User: The target is the large ribosomal subunit protein uL23 from the PVC group, possibly just one domain, and the binder is an antibody Fv.

Target: MKHAGIIRKVQITEKGTKLACENQYILEVAPKANKIEIKSAVEKYFGVHVLAVRTQNYKGTLRTLKNRRVVRDSGWKRAIVTVKAGERIESVS

Starting design: VH: EVQLVESGGGLVQPGGSLRLSCEASEIIEYYYQMNWVRQAPGKGLEWVSIIGFDDITNYADSVKGRFTISRDNSKNTMYLQMNSLRAEDTAVYYCARLTSVTEDNFWGQGTLVTVSS VL: QSVLTQPPSVSAAPGQKVTISCSGSSSIMGRSSLSWYQQLPGTAPKLLIYDNNKRASGIPDRFSGSKSGTSATLGITGLQTGDEADYYCGTYDSISNVWVFGGGTKLTVL

Modelled complex:
């Protein structure tokens, strides 16, 4: 975990429809990250308590290279994390 | 285990500038919250600045506009640029990884900054 | 400005128990976890307690922490002369993205 880029991006959820009042945040995470690693990373990176993690896998986007080979971008995973009431994840996105 | 070593302290005139460095034994990446905390002689701990995920920063009111925290992950180093120094900035400056959620707290040994004529 | 209040000093004899209090506003204490730090003379602070009541690795069980409402307590039993130090409470306020420390408590072991 010391050198892993587990958390890739934080999305603001406080203005989202169903998540705005639930202390929930949507994160883009590494595709191989499990819920335990995601919880640990969020707690370490943002200094908040994580109560729950849910994940959804995305396979990545197909692209055509200049040599006409078709490759798949590295996948990514969406995590929905619930933090303790009264705590906040700081983000610019 | 992360070891933190500060450098760049010294004696400086009021109105002068210094740049402190904090080198870590492991990579300081943008997802670690890192802090500067200072302690004036005979006084308590005073938080100075934080840099966290995606290089989001914040500062104590006493240093806003004068101090800038930054980091260079390729050099495993965090910095504090201190401008317009005042006598009340005299302190030992610690770099620290701080959290109240887990036990992953690491403090450097500090570097002394003295601001006097 | 310190929003966490600690007594400036406490003292007790070796073998006895002391408590060190830390209090603050409900906006800080009600939604933030508290840490306790020991600073021995001439050294950097060291983590004792995190998340209100969890001991850091290597900290003996005669150190304990608790938090209720706007107040928290560091307890030290079986005092030793080596416990003579300054003790700080601290917390991260994720709403404001700041760290806050108490003013510190000097423990004297008589």

How does it sit?

Expert: All structures and outcomes here are computed, not measured. Numbering is sequential along each chain, and residues without a chain label are the target's.

The target's helical stretch from Glu43 to Phe46 meets heavy-chain Tyr32, Gln33, Arg97, Val101 and Asp104. Heavy-chain Phe53 covers Ile7 through Val10 and Phe46, while heavy-chain Ile56 lies on the loop from Glu90 to Val92. Light-chain Ser33 and Asp51 hydrogen-bond to His49, and light-chain CDR3 reaches Gly47, Arg88 and Glu90.

User: What do heavy-chain Tyr31Ser and Ile56Arg do?

Expert: Heavy-chain Tyr31, in CDR1, has no steady contact, and Ile56, in CDR2, packs on the target's Glu90, Ser91 and Val92. The pair is predicted to be beneficial and becomes the running best. Heavy-chain Ser31 now touches Tyr45, and heavy-chain Arg56 lies against Glu90. A smaller residue may fit better beside the helix, and a positive charge may suit the acidic loop, but their effects cannot be separated.

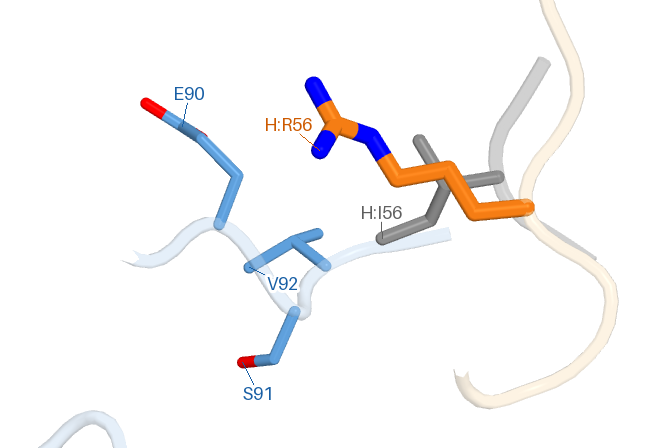
Heavy-chain Ile56Arg is shown with the old side chain gray, the new one orange, and target Glu90, Ser91 and Val92 blue. In every panel, a dashed line is a polar contact in that particular model; the description keeps to bonds found in a majority of the models.

User: What about heavy-chain Arg56Tyr with light-chain Ile95Asp?

Expert: The arginine rests on the target's Glu90, and the isoleucine, in CDR3, on Arg88. Predicted affinity is far lower, so the running best stands. The variant has no reliable placement. Losing the charge near Glu90 or the nonpolar contact with Arg88 could be responsible.

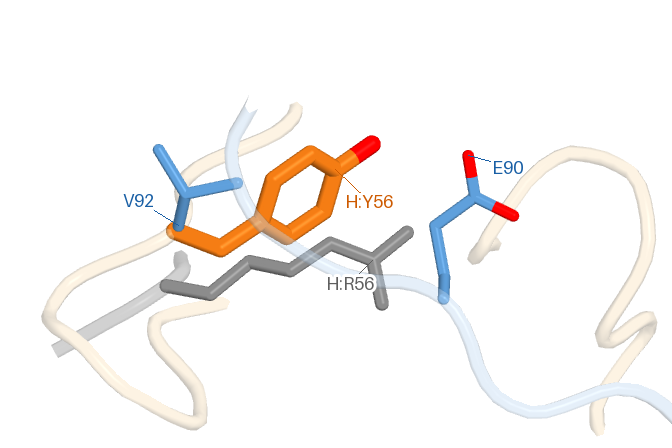
Heavy-chain Arg56Tyr appears with target Glu90 and Val92.

User: And heavy-chain Tyr32Leu and Thr102Ile with light-chain Asn97Arg?

Expert: Heavy-chain Tyr32 packs on Lys44 and Tyr45, heavy-chain Thr102 grazes Glu43, and light-chain Asn97 now has no steady partner. This step is predicted to be neutral and is not kept. The leucine preserves the tyrosine's contacts, the isoleucine meets Lys44, and the arginine forms a salt bridge with Glu90. However, heavy-chain Asp104 loses its bridge to Lys44 and light-chain Tyr92 leaves Gly47, so gains and losses may cancel.

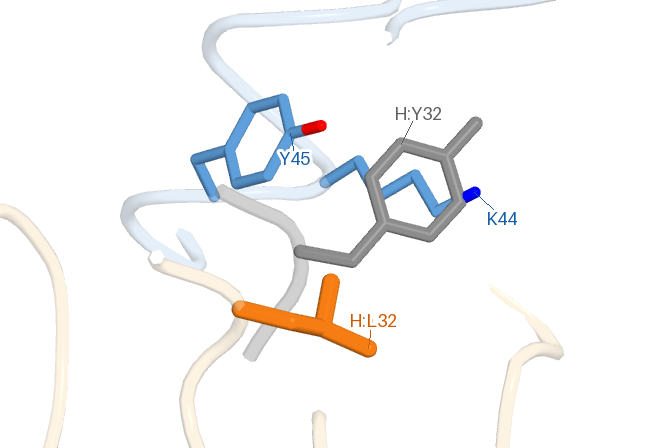
Heavy-chain Tyr32Leu is drawn beside target Lys44 and Tyr45.

User: How do heavy-chain Tyr30Lys and Asp54Tyr fare?

Expert: Both original residues are peripheral, brushing the target's Ala4 and Ser93 respectively. Computed binding goes down, and neither substitution stays. The lysine finds no lasting partner, while the new tyrosine packs on Val92 and hydrogen-bonds to the Arg8 backbone. These contacts do not explain the decline.

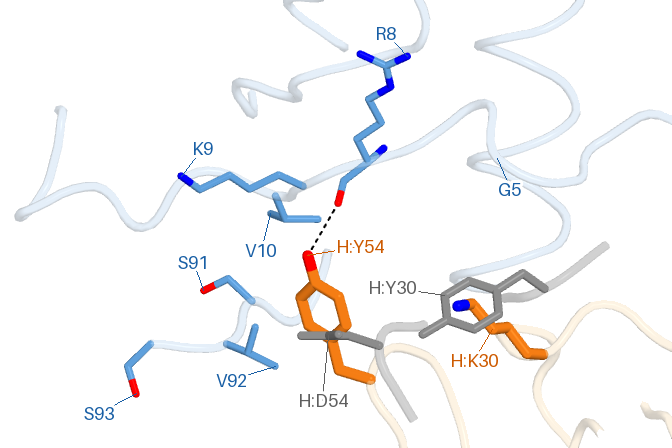
Heavy-chain Asp54Tyr and Tyr30Lys are shown with target residues including Gly5, Arg8 and Val92.

User: What happens with heavy-chain Gln33Trp and light-chain Ser33Tyr?

Expert: The glutamine sits against the target's Tyr45 and Phe46, and the serine hydrogen-bonds to His49. The pair is predicted to be strongly deleterious and is dropped. No dependable pose emerges, perhaps because bulky rings crowd sites that fit smaller polar groups.

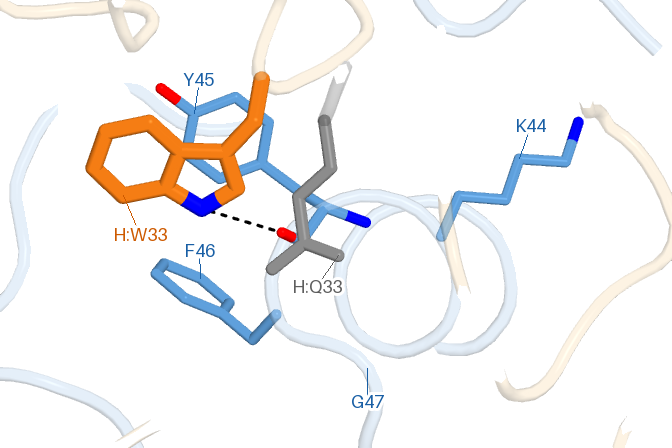
Heavy-chain Gln33Trp appears with target Lys44 through Gly47.

User: What about heavy-chain Tyr32His and Phe53Glu?

Expert: The tyrosine contacts the target's Lys44 and Tyr45, and the phenylalanine covers Ile7, Tyr45 and Phe46. Computed binding goes down sharply, leaving the running best in place. The pose is uncertain. Putting a carboxylate on that hydrophobic patch is probably costly, though the histidine may contribute.

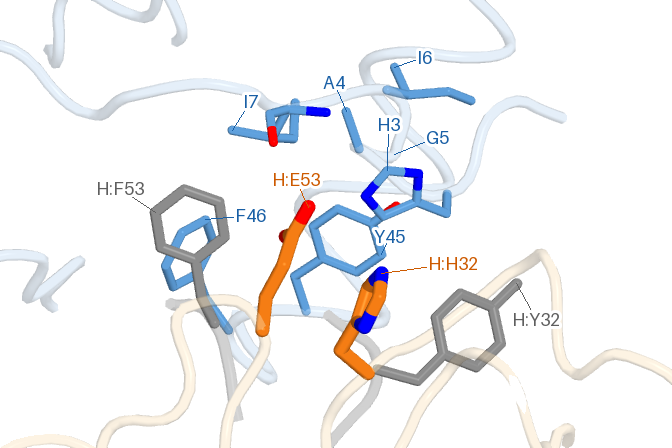
Heavy-chain Phe53Glu and Tyr32His are overlaid on the earlier pose, with target residues including Ile7, Tyr45 and Phe46.

User: And heavy-chain Tyr30Val with light-chain Ser94Ala?

Expert: The tyrosine just reaches the target's Ala4, and the serine hydrogen-bonds to the Arg88 backbone. Predicted affinity is lower, so both are set aside. The valine has no steady contact, and the alanine touches Arg88 but lacks a hydroxyl to bond with it. Heavy-chain Ser31, Gln33 and Val101 also lose contacts with the target helix, suggesting a wider loosening.

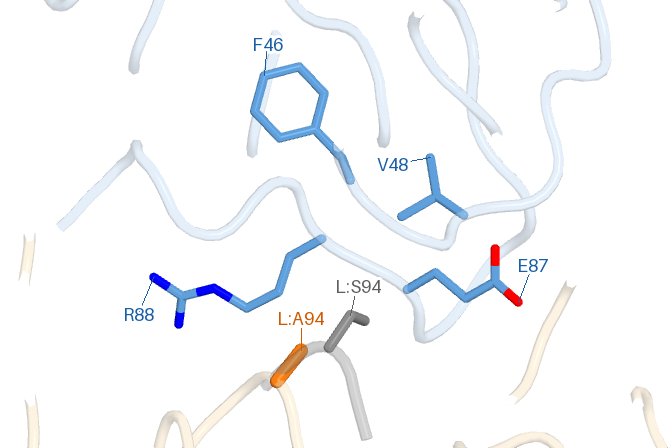
Light-chain Ser94Ala is drawn with target Phe46, Val48, Glu87 and Arg88.

User: What do heavy-chain Glu29Asp, Tyr32Leu and Thr102Ile do together?

Expert: The glutamate hydrogen-bonds to the target's Tyr45, the tyrosine packs on Lys44 and Tyr45, and the threonine skims Glu43. Computed binding goes up, making this the running best. The shorter aspartate keeps the hydrogen bond and also touches Ala4. The leucine holds its predecessor's contacts and the isoleucine packs on Lys44, although heavy-chain Asp104 loses its salt bridge and heavy-chain Phe53 leaves Tyr45.

The leucine and isoleucine also appear in the neutral step, so the difference may come from adding the aspartate, omitting light-chain Asn97Arg, or both.

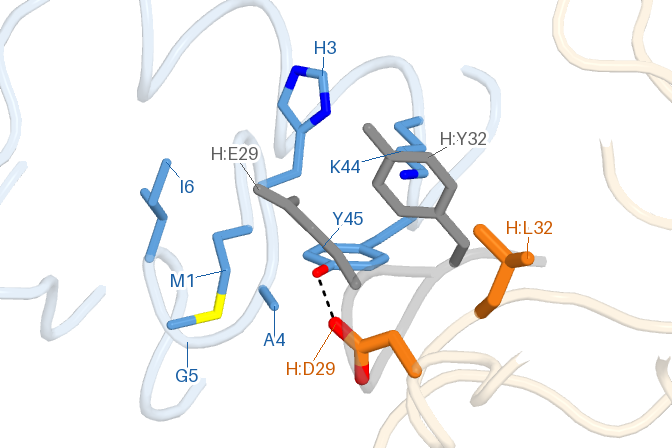
Heavy-chain Glu29Asp and Tyr32Leu appear with target residues including Ala4, Lys44 and Tyr45.

User: How about heavy-chain Gly52Glu and Val101Met?

Expert: The glycine, in CDR2, has no steady contact, and the valine, in CDR3, nestles against the target's Gly47, Val48 and His49. Predicted affinity is much lower, and the pair is discarded. With no trustworthy pose, the cause is unclear, but either larger side chain could lack room.

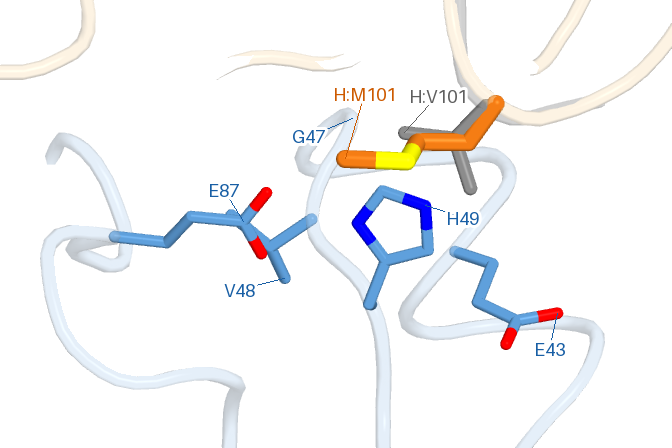
Heavy-chain Val101Met is overlaid on the earlier pose, with target residues including Gly47, Val48 and His49.

User: And heavy-chain Arg56Ser with light-chain Tyr92Phe?

Expert: Here the arginine only brushes the target's Glu90 and Ser91, while the tyrosine packs on Gly47. This step is predicted to be highly deleterious, and the running best holds. The complex has no settled arrangement. The arginine's charge or the tyrosine's hydroxyl may matter more than those contacts suggest.

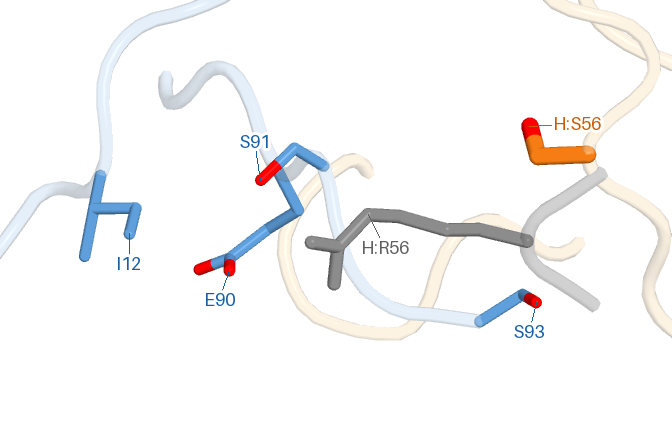
Heavy-chain Arg56Ser is shown with target Ile12, Glu90, Ser91 and Ser93.

User: What about heavy-chain Phe53Val and Arg56Tyr with light-chain Asp51Arg?

Expert: The phenylalanine covers the target's Ile7, Lys9, Val10 and Phe46, the arginine grazes Glu90 and Ser91, and the aspartate hydrogen-bonds to His49. Computed binding goes down steeply, so none is retained. No convincing pose results. Reduced hydrophobic coverage, a lost positive charge and a charge reversal beside His49 are all plausible causes.

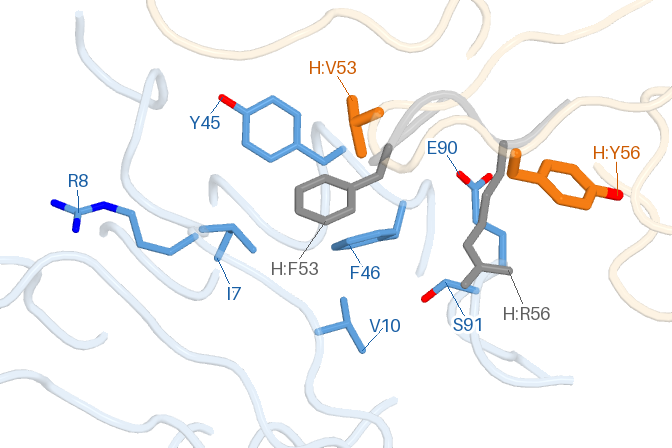
Heavy-chain Phe53Val and Arg56Tyr are overlaid on the earlier pose, with target residues including Ile7, Val10, Phe46 and Glu90.

User: How do heavy-chain Asp54Glu and Thr99Asn fare?

Expert: Neither original residue, in CDR2 and CDR3 respectively, touches the target steadily. Predicted affinity is higher, and this becomes the running best. The longer glutamate reaches Val92, and the asparagine hydrogen-bonds to the backbone of Glu43 and Lys44, possibly capping the helix end. These gains apparently outweigh heavy-chain Gln33 leaving Tyr45 and heavy-chain Arg97 exchanging its hydrogen bond to Lys44 for a close approach of like charges.

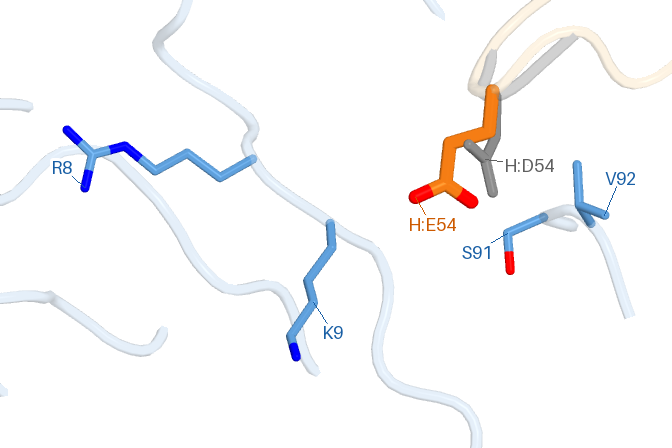
Heavy-chain Asp54Glu is drawn with target Arg8, Lys9, Ser91 and Val92.

User: And heavy-chain Asp29Tyr with Glu54Asp?

Expert: The aspartate hydrogen-bonds to the target's Tyr45, and the glutamate packs on Val92. The pair is predicted to be deleterious and is not adopted. The tyrosine makes no stable contact, and the new aspartate scarcely reaches Val92. Light-chain Asn97 picks up Glu90, which seems too little to compensate.

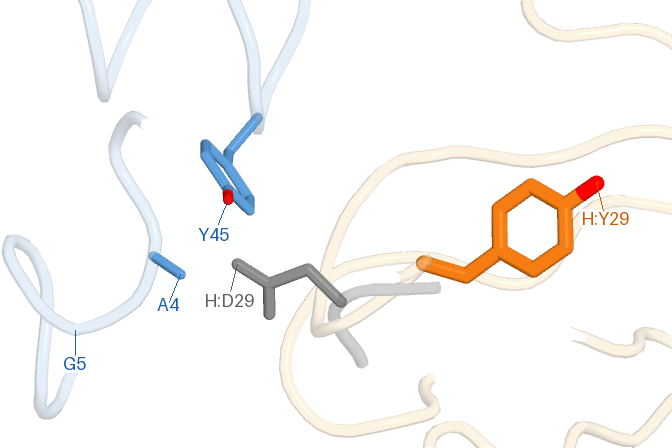
Heavy-chain Asp29Tyr appears with target Ala4, Gly5 and Tyr45.

User: What happens with heavy-chain Asn99Asp and light-chain Tyr92Phe?

Expert: The asparagine bonds to the target backbone at Glu43 and Lys44, and the tyrosine rests on Gly47. Computed binding goes down a long way, so the running best is unchanged. No reliable pose is found. Aspartate cannot donate hydrogen bonds to backbone carbonyls, which may explain it, but the light-chain substitution also features in an earlier large drop.

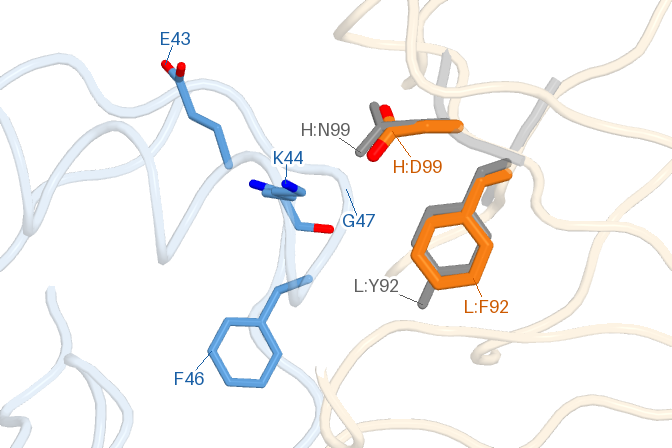
Heavy-chain Asn99Asp and light-chain Tyr92Phe are shown with target Glu43, Lys44, Phe46 and Gly47.

User: What about heavy-chain Phe53Tyr and Ile102Val with light-chain Ser94Ala?

Expert: The phenylalanine packs on the target's Ile7, Val10 and Phe46, the isoleucine on Lys44, and the serine bonds to the Arg88 backbone. Predicted affinity is far lower, and all three are left out. The tyrosine loses Ile7, and the alanine only grazes Val48 and Arg88. The valine touches Glu43 and Lys44, and heavy-chain Asp104 regains contact with Lys44. An added hydroxyl on the hydrophobic patch and the missing hydrogen bond are the likelier costs.

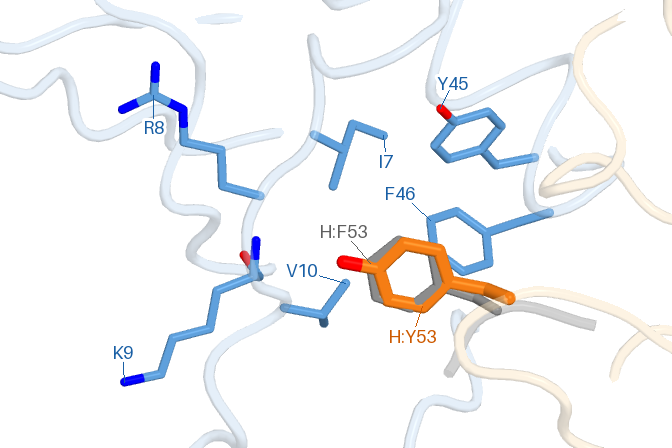
Heavy-chain Phe53Tyr is drawn with target Ile7 through Val10, Tyr45 and Phe46.

User: Which design is best overall?

Expert: The one carrying heavy-chain Glu29Asp, Tyr31Ser, Tyr32Leu, Asp54Glu, Ile56Arg, Thr99Asn and Thr102Ile, with the light chain unchanged. Its predicted affinity is far higher than the starting design's, and its modelled interface is moderately confident.

Final design: VH: EVQLVESGGGLVQPGGSLRLSCEASEIIDYSLQMNWVRQAPGKGLEWVSIIGFEDRTNYADSVKGRFTISRDNSKNTMYLQMNSLRAEDTAVYYCARLNSVIEDNFWGQGTLVTVSS VL: QSVLTQPPSVSAAPGQKVTISCSGSSSIMGRSSLSWYQQLPGTAPKLLIYDNNKRASGIPDRFSGSKSGTSATLGITGLQTGDEADYYCGTYDSISNVWVFGGGTKLTVL

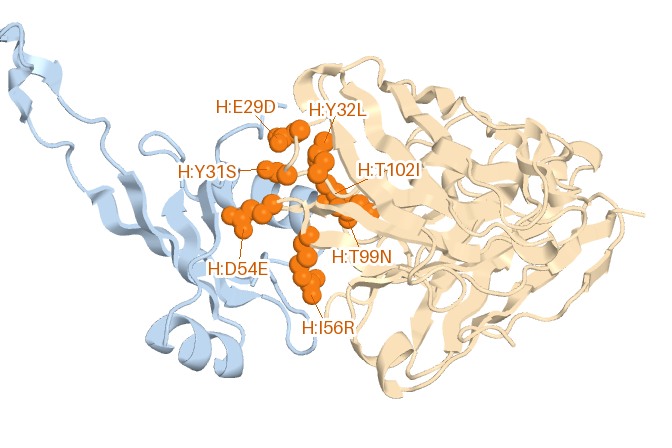
The final complex has the target pale blue, the binder pale orange and the substituted side chains as orange spheres.

User: What does this target want from a binder?

Expert: Around the target helix, the predictions favor an acidic hydrogen-bond partner for Tyr45 at heavy-chain 29, a small residue at 31, aliphatic packing on Lys44 from 32 and 102, and an amide at 99 for the backbone. They favor heavy-chain Phe53 over Ile7, Val10 and Phe46, and compact heavy-chain Val101 against Gly47 through His49. The loop around Glu90 suits heavy-chain Glu54 on Val92 and heavy-chain Arg56, which forms a salt bridge with Glu90 in the final model. Light-chain Ser33 and Asp51 hold His49, light-chain Tyr92 covers Gly47, and light-chain Ser94 and Ile95 hold Arg88.

Because the substitutions come in groups, individual preferences remain inferences. The predictions argue against adding bulk at either chain's position 33 or at heavy-chain 52 and 101, replacing heavy-chain Tyr30, Phe53 or Arg56, and removing the hydroxyls of light-chain Tyr92 and Ser94.